Student: The target is a carrier domain-containing protein from the Microgenomates group, possibly just one domain of it: MDKKSQIIKRLAEHIGVEPEDIDEDDAFLTDLHMNPMEMSDFVHSLTSLDLDVSHLNLAEIETIADLLEALGAVELS

The starting binder is this nanobody: QVQLVESGGGLVQAGGSLRLSCAASGFTSPPDEMYWYRQAPGKEREWVAAILVRFNFIEYADSVKGRFTISRDNAKNTVYLQMNSLKPEDTAVYYCYVYNGNKYWGQGTQVTVSA

Computed backbone of the complex, before any changes:
């Protein structure tokens, strides 16, 4: 399972939905209804996937796609 | 040994302002994720505002945007909530919440907004 799929699976588990119900263009706050504490909990959990979250700028991260790009977890090639 | 002490609550008329403080002490390192929550009678506790310094992130619940401002005094390990244009529906016990690897809640301070 690639990193993008692992991140999406982790998010789905965190908010209680199926991974296929998640759209990368969904906004964490407005579409997924995650408050900042829930976002922080989710982001910190990603360290178990060997992802470096210490330099994330959450002010620039609105959507799941924004997070995937910031973590380098996009399938661009 | 860790303590979160909220203060600044009280009774105010609609349209008025209050400034809440949450003084954090007993931490071995300064906390960088600080939040305000509130709980109105008969309702569940709800998030109000967050300041996450490490993540360069400040955000508010839609119901308070433009009226409330969260800020932090790093030298005093104190987070503030400036509440302007208060409405009766803002009446609640306001709680400070801090995360620094462990989760800590304050005792709460009552805010009452009369019509």
């Amino acid at each position: 399972m690639d990193k993008k799929s692992q991140i999406i699976k982790r998010l789905a588990e965190h908010i209680g939905v199926e991974p296929e119900d998640i759209d990368e263009d969904d906004a964490f706050l407005t579409d997924l209804h995650m408050n900042p504490m829930e976002m922080s909990d989710f982001v910190h959990s990603l360290t178990s996937l060997d992802l470096d979250v210490s330099h994330l700028n959450l002010a620039e991260i609105e959507t799941i796609a924004d997070l995937l790009e910031a973590l380098g977890a996009v399938e661009l090639s | 040994q860790v303590q979160l002490v909220e203060s600044g609550g009280g009774l105010v008329q609609a349209g008025g302002s209050l400034r809440l403080s949450c003084a954090a002490s007993g931490f071995t390192s300064p906390p960088d994720e600080m939040y305000w929550y509130r709980q109105a009678p008969g309702k569940e506790r709800e998030w109000v505002a967050a300041i996450l310094v490490r993540f360069n992130f400040i955000e508010y619940a839609d119901s308070v945007k433009g009226r409330f401002t969260i800020s932090r005094d790093n030298a005093k390990n104190t987070v503030y909530l400036q509440m302007n244009s208060l409405k009766p529906e803002d009446t609640a016990v306001y709680y400070c919440y801090v995360y620094n690897g462990n989760k800590y809640w304050g005792q709460g301070t009552q805010v009452t907004v009369s019509a």

Which site are we looking at?

Tutor: On the target, it spans helical residues L29, T30, P36, M37, M39, S40, D41, V43, H44, L58 and A59, plus loop residues N35, V53, S54, L56 and N57. Numbering is sequential along each chain, with no antibody scheme. Every structure and outcome here is a prediction, not a measurement. The starting nanobody has no reliable pose on the target. It is our working design until a variant improves on it.

Student: In the first round, is binding lost with R54L/F57M/Y97F?

Tutor: No, predicted binding is preserved at about the same level. In CDR2, binder M57 rests on target P36 and binder L54 only grazes target L56, while F97 in CDR3 lies against target M37. These nonpolar contacts bring no clear advantage, so the working design stays.

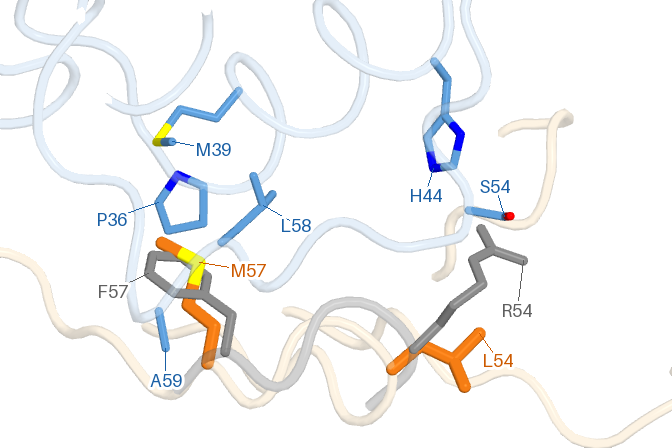
Binder F57M and R54L near target P36, M39, H44 and L58, with old side chains gray, new ones orange and target residues blue. In every panel, a dashed line is a polar contact in that particular model; the text follows the consensus of the predictions, so the two can differ.

Student: Would the E33N/Y35M/N56I variant bind better or worse than the working design?

Tutor: Worse, by prediction. CDR1 gives up a charge and an aromatic ring, and CDR2 trades an amide for a branched hydrocarbon. Neither version has a dependable pose, so contacts cannot explain the decline.

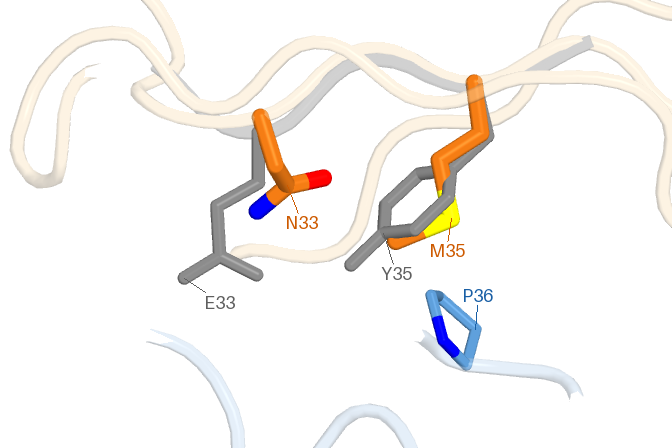
Binder Y35M and E33N, shown with target P36.

Student: Does F57I/E59R/Y99L disrupt association with the target?

Tutor: Yes, modelled association is disrupted. Two aromatic residues, in CDR2 and CDR3, become smaller aliphatic ones, and the charge at binder position 59 reverses. Losing ring surface may matter, but there is no settled pose to check that against.

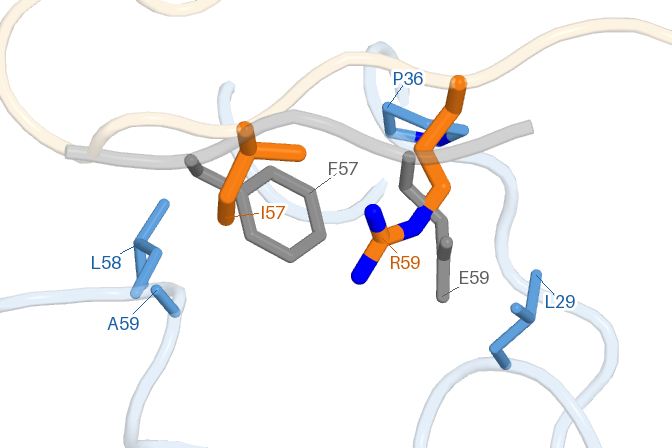
Binder F57I and E59R, shown with target L29, P36, L58 and A59.

Student: Does Y35L/R54S/F55Y leave affinity intact?

Tutor: No, predicted affinity drops. Binder positions 35 and 54 shrink, and the ring at 55 gains a hydroxyl. The nanobody's placement remains uncertain, and no single substitution can be blamed.

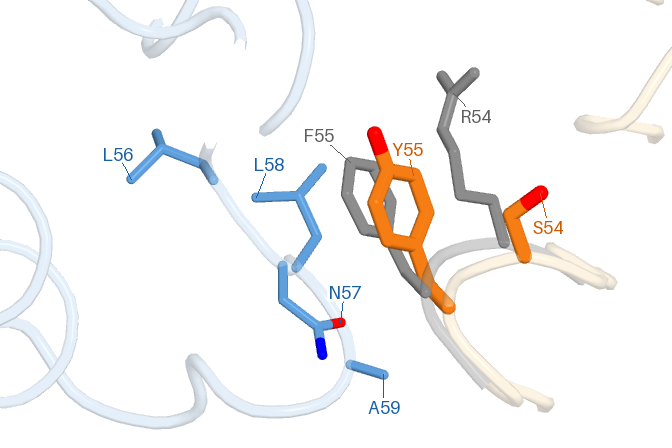
Binder F55Y and R54S, shown with target L56, N57, L58 and A59.

Student: Is binding lost with L52H/R54Y?

Tutor: Yes, computed binding declines. CDR2 takes on two rings with polar groups in place of a leucine and an arginine, and there are still no trustworthy contacts to interpret.

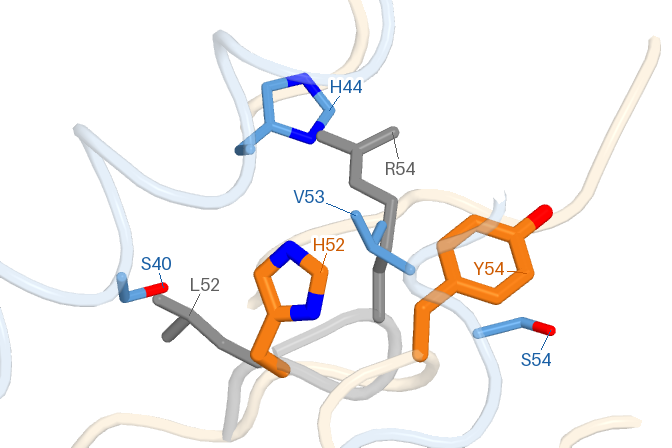
Binder R54Y and L52H, shown with target S40, H44, V53 and S54.

Student: Would R54E/F55D bind better or worse?

Tutor: It is expected to bind worse. Adjacent carboxylates replace a positive charge and a hydrophobic ring in CDR2. The target is acidic overall, so repulsion is plausible, though no reliable structure shows it.

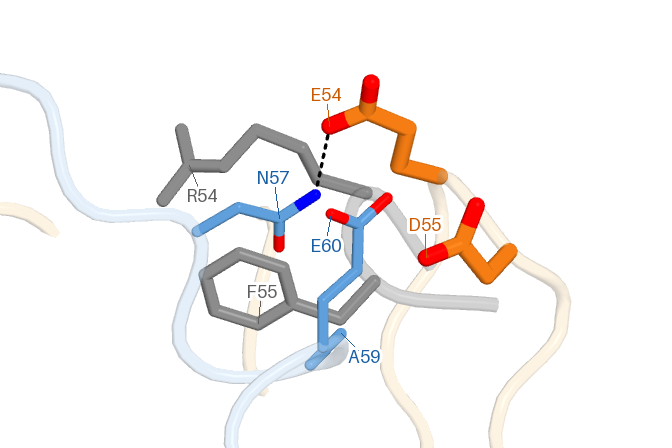
Binder F55D and R54E, shown with target N57, A59 and E60.

Student: Does L52S/Y97K disrupt association?

Tutor: Yes, association is predicted to suffer. Both substitutions make the binder more polar, one by adding a positive charge. The pose is again unresolved, leaving the cause open, and the starting nanobody remains the working design.

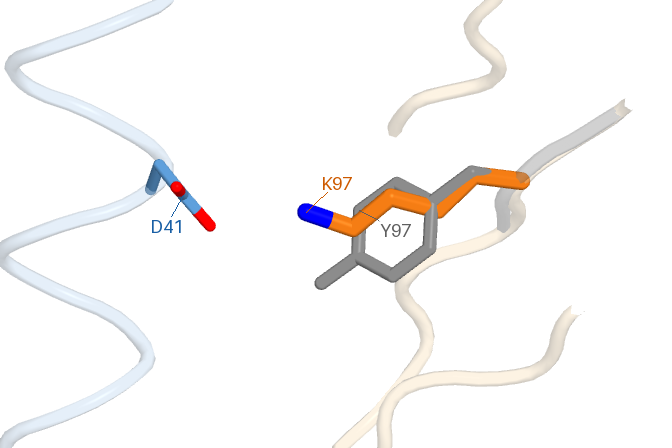
Binder Y97K, shown with target D41.

Student: Does F57W/E59V leave affinity intact?

Tutor: Predicted affinity actually increases, and a defined pose appears. Binder W57 lies across target L29, P36, M39, L58 and A59, and binder V59 also meets target P36. A broad indole probably suits this nonpolar patch, and valine is easier to bury beside it than glutamate. The two arrive together, so they share the credit, and both enter the working design.

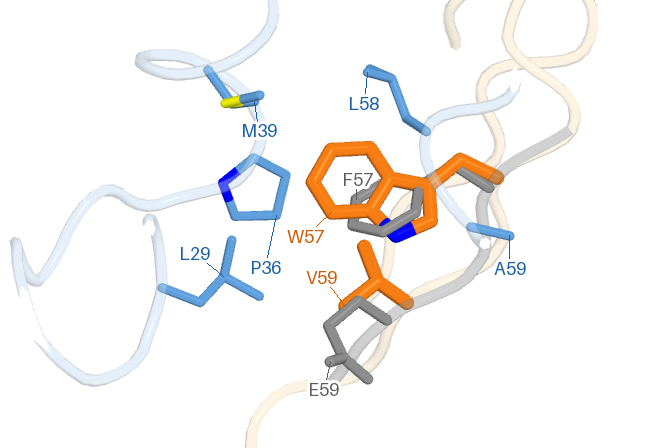
Binder F57W and E59V, shown with target L29, P36, M39, L58 and A59.

Student: Is binding lost with Y35D/R54N/Y99F?

Tutor: Yes, predicted binding declines sharply, and the pose becomes unreliable. In the working design, binder Y35 sits against target P36 and M37, binder Y99 leans on target H44, and binder R54 just brushes target H44, S54 and L56. Putting a charged aspartate beside proline and methionine looks the most costly change, though that is an inference.

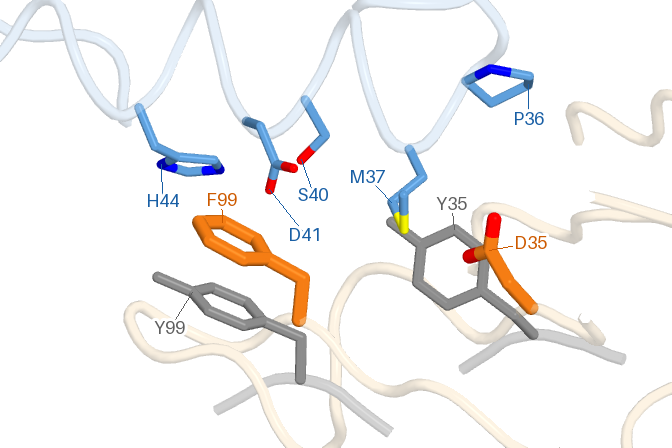
Binder Y35D and Y99F, shown with target P36, M37, S40, D41 and H44.

Student: Would L52M/Y99F bind better or worse?

Tutor: Neither; the prediction is about the same. Binder L52 hardly reaches target S40, whereas M52 settles against both S40 and P36. Binder F99 keeps the tyrosine's contact with target H44, suggesting that the hydroxyl is dispensable. Neither substitution is carried forward.

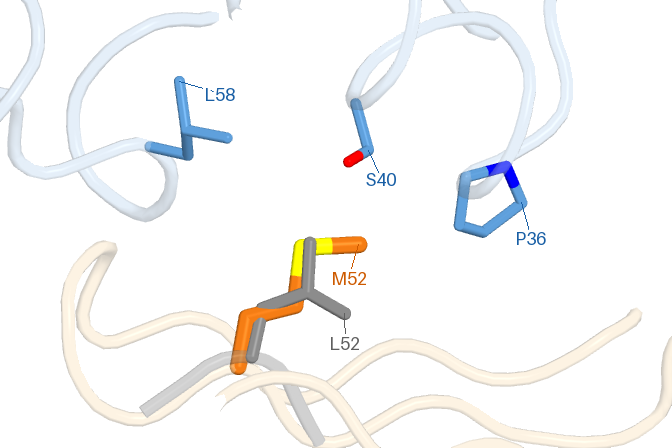
Binder L52M, shown with target P36, S40 and L58.

Student: Does Y35D/K103R disrupt association?

Tutor: Yes, modelled association is severely disrupted, with no clear pose left. Beforehand, binder Y35 covers target P36 and M37, and K103 in CDR3 forms a salt bridge with target D41. Arginine keeps that positive charge, while aspartate removes a packing surface. Y35D is common to two large declines and is the likelier cause, although neither isolates it.

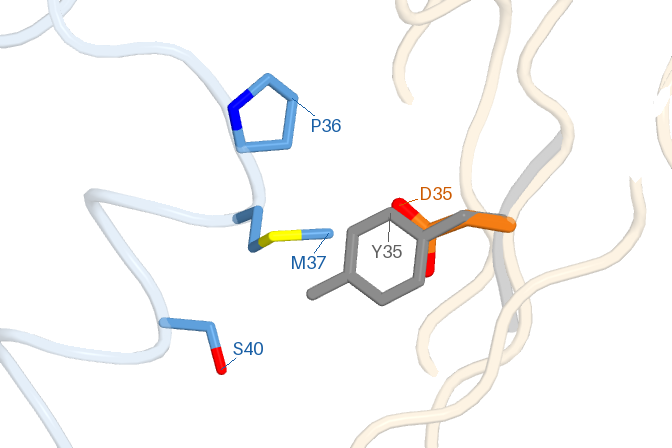
Binder Y35D, shown with target P36, M37 and S40.

Student: Does F55K/N56Y leave affinity intact?

Tutor: No, computed affinity drops steeply, and the placement becomes uncertain. In the working design, binder F55 nestles against target V43, H44 and L58 and shares a backbone hydrogen bond with that leucine. Binder N56 touches and hydrogen-bonds to target N57. Lysine would bring charge into a largely hydrophobic spot, and tyrosine may not reproduce the asparagine's bond.

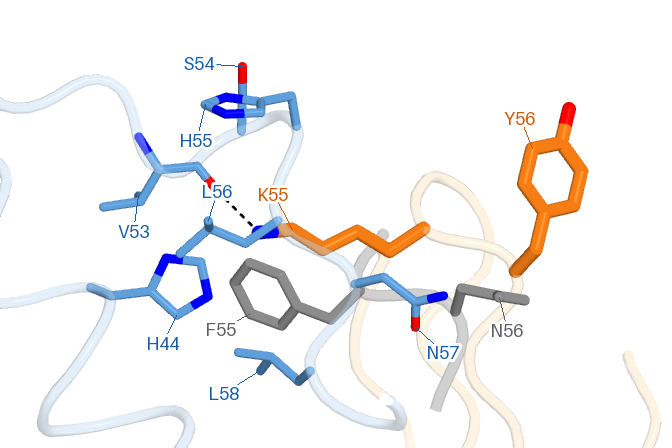
Binder F55K and N56Y, shown with target H44, V53, N57 and L58.

Student: Is binding lost with Y35V/L52I/R54Y?

Tutor: No, binding is predicted to improve, and all three join the working design. Binder Y54 packs against target H44 and S54, which arginine only skims, perhaps because a flat ring fits there better. Binder I52 meets target M37, where leucine has only a faint contact with target S40. Binder V35 keeps the contact with target M37 but gives up P36.

There are trade-offs nearby. Binder E33 loses hydrogen bonds to target S40 and H44, now touching M37 and lying close to the like-charged D41. Binder F55 gains contact with target S40 but loses its backbone bond. Better packing may outweigh those costs. R54Y also appears in an earlier decline, alongside L52H, so it does not guarantee a gain.

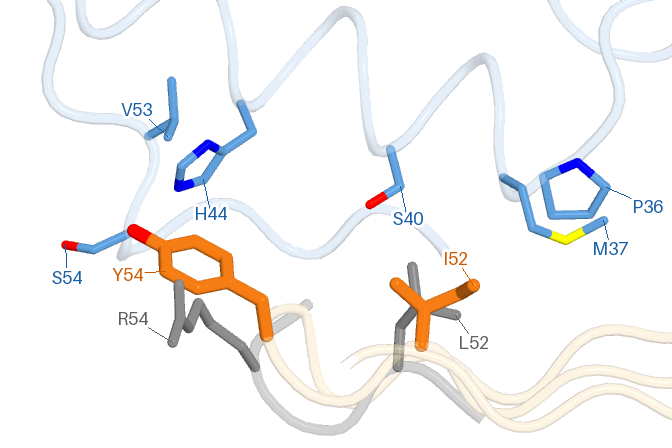
Binder R54Y and L52I, shown with target M37, S40, H44 and S54.

Student: Would V35L/A50V/Y54L bind better or worse?

Tutor: Far worse, according to the prediction, although a pose survives. Binder L35 still meets target M37. Binder V50 presses on target P36, where alanine only grazes M37, and binder I52 gains target S40. Binder L54 keeps target H44 but loses target S54. The missing ring, or crowding from the two larger side chains, could matter, but the contacts hardly explain so large a fall.

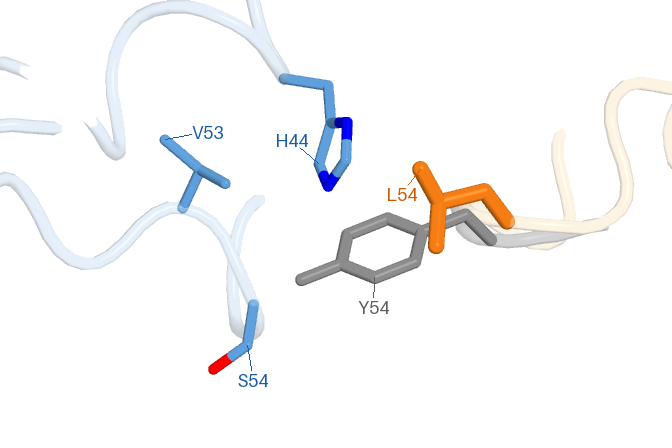
Binder Y54L, shown with target H44, V53 and S54.

Student: Does V35L/Y54N/F55T disrupt association?

Tutor: Yes, predicted association is strongly disrupted, and no dependable pose remains. Binder Y54 normally covers target H44 and S54, while binder F55 fits among target S40, V43, V53 and L58. Small polar side chains probably cannot fill that space. V35L, beside target M37, recurs from the previous round and may contribute too.

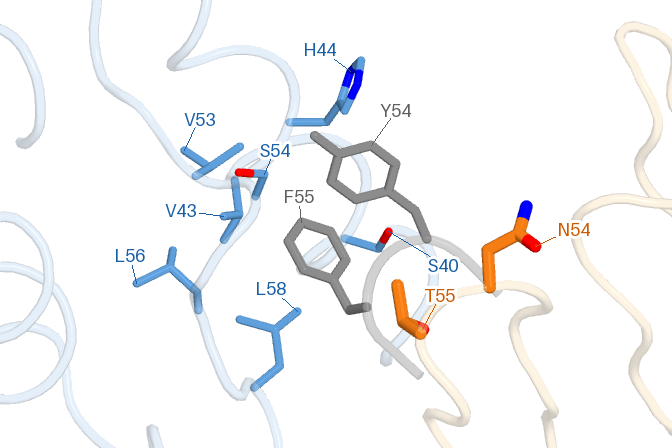
Binder F55T and Y54N, shown with target S40, V43, H44, V53, S54 and L58.

Student: Does V35Y/W57L leave affinity intact?

Tutor: No, expected affinity falls a long way, and the pose is no longer defined. Leucine is unlikely to span target L29, P36, M39, L58 and A59 as binder W57 does. Tyrosine at binder position 35, next to target M37, is compatible with an earlier working design, so W57L is the stronger suspect, though the tyrosine's surroundings now differ.

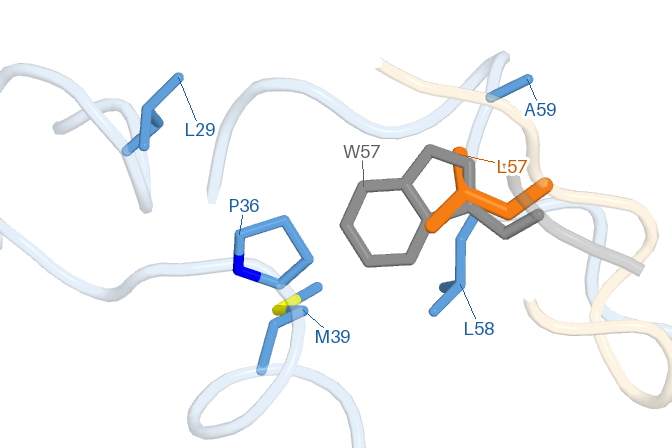
Binder W57L, shown with target L29, P36, M39, L58 and A59.

Student: Is binding lost with V35Q/I52Y/F55Y?

Tutor: Yes, modelled binding declines greatly, leaving no credible pose. Binder V35 and I52 both rest on target M37, and their replacements are larger and more polar. The new hydroxyl at binder position 55 might be buried without a partner near target V43, V53 and L58. Any of the three could be responsible.

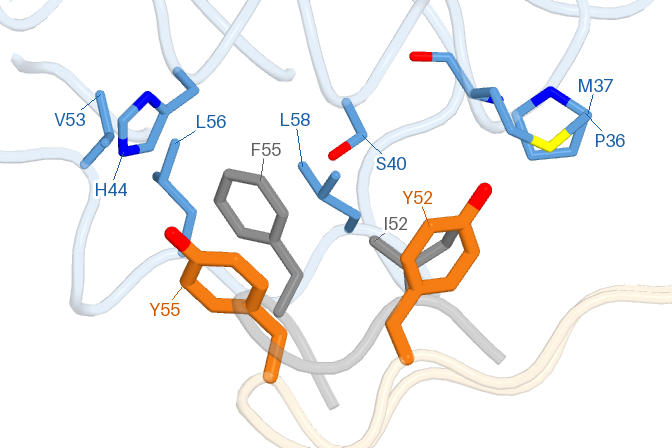
Binder F55Y and I52Y, shown with target M37, S40, V53 and L58.

Student: Would V35N/I52R bind better or worse?

Tutor: Much worse in the prediction, again without a settled pose. An amide and a long charged side chain replace the two branched hydrocarbons against target M37. Methionine offers little to repay stripping water from such groups, which may explain the result.

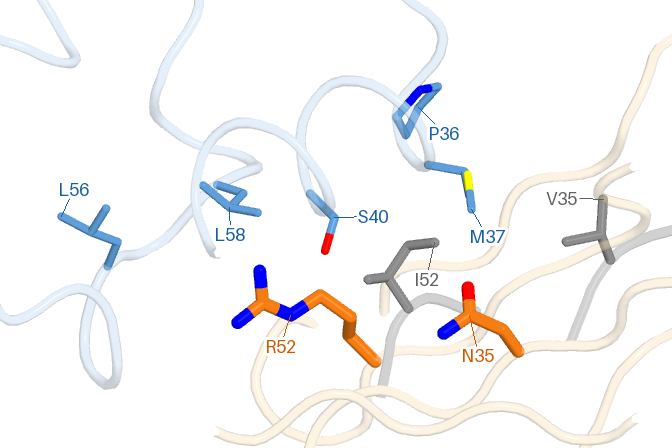
Binder I52R and V35N, shown with target P36, M37 and S40.

Student: Does V53P/N56F disrupt association?

Tutor: No, association is predicted to strengthen, and both substitutions are kept. In the preceding working design, binder N56 has no steady target contact, whereas F56 lies against target N57. Binder position 53 has no steady contact as either valine or proline, so any effect there may come from shaping CDR2. Binder F55 regains its backbone hydrogen bond to target L58, and binder I52 shifts from target M37 to S40. The effects of the two substitutions cannot be separated.

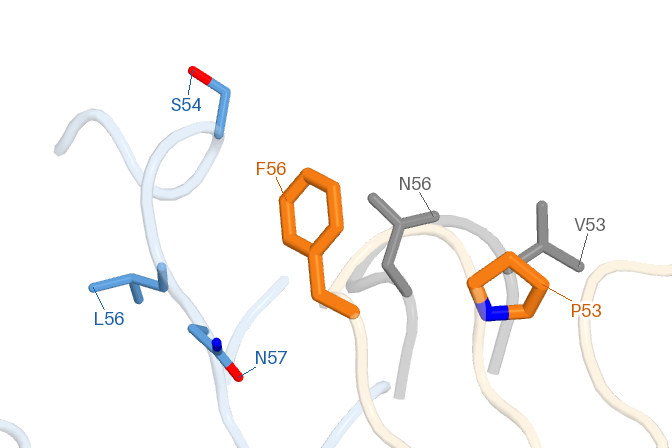
Binder N56F and V53P, shown with target S54, L56 and N57.

Student: Which design comes out best overall?

Tutor: The one carrying Y35V/L52I/V53P/R54Y/N56F/F57W/E59V: QVQLVESGGGLVQAGGSLRLSCAASGFTSPPDEMVWYRQAPGKEREWVAAIIPYFFWIVYADSVKGRFTISRDNAKNTVYLQMNSLKPEDTAVYYCYVYNGNKYWGQGTQVTVSA

It is predicted to bind far better than the starting nanobody, though confidence in its interface is only moderate.

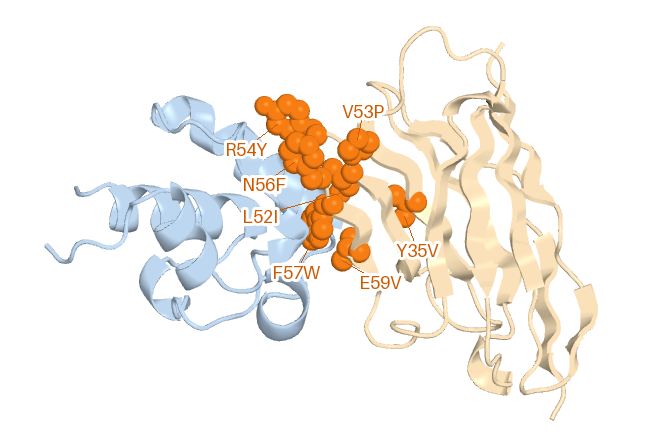
The whole final complex, with the target pale blue, the binder pale orange and side chains that differ from the start as orange spheres.

Student: So what does this target want from a binder?

Tutor: The predictions favor a mostly hydrophobic face led by an aromatic CDR2. Binder W57 covers the target patch of L29, P36, M39, L58 and A59. Binder F55 sits among target S40, V43, H44, V53, L56 and L58, with a backbone bond to L58. Flanking it, binder Y54 meets target H44 and S54, and binder F56 meets target N57, while binder P53 may help hold the loop.

Around target P36, M37 and S40, they favor compact nonpolar side chains, namely binder V35, I52 and V59, alongside framework W47 on target N35, P36 and M37. They disfavor variants that shrink the established rings at binder positions 54 and 57, replace F55 even with tyrosine, or put charged or small polar groups at 35 and 52. Because the substitutions always come in groups, these preferences are firmer for the combinations than for any one residue.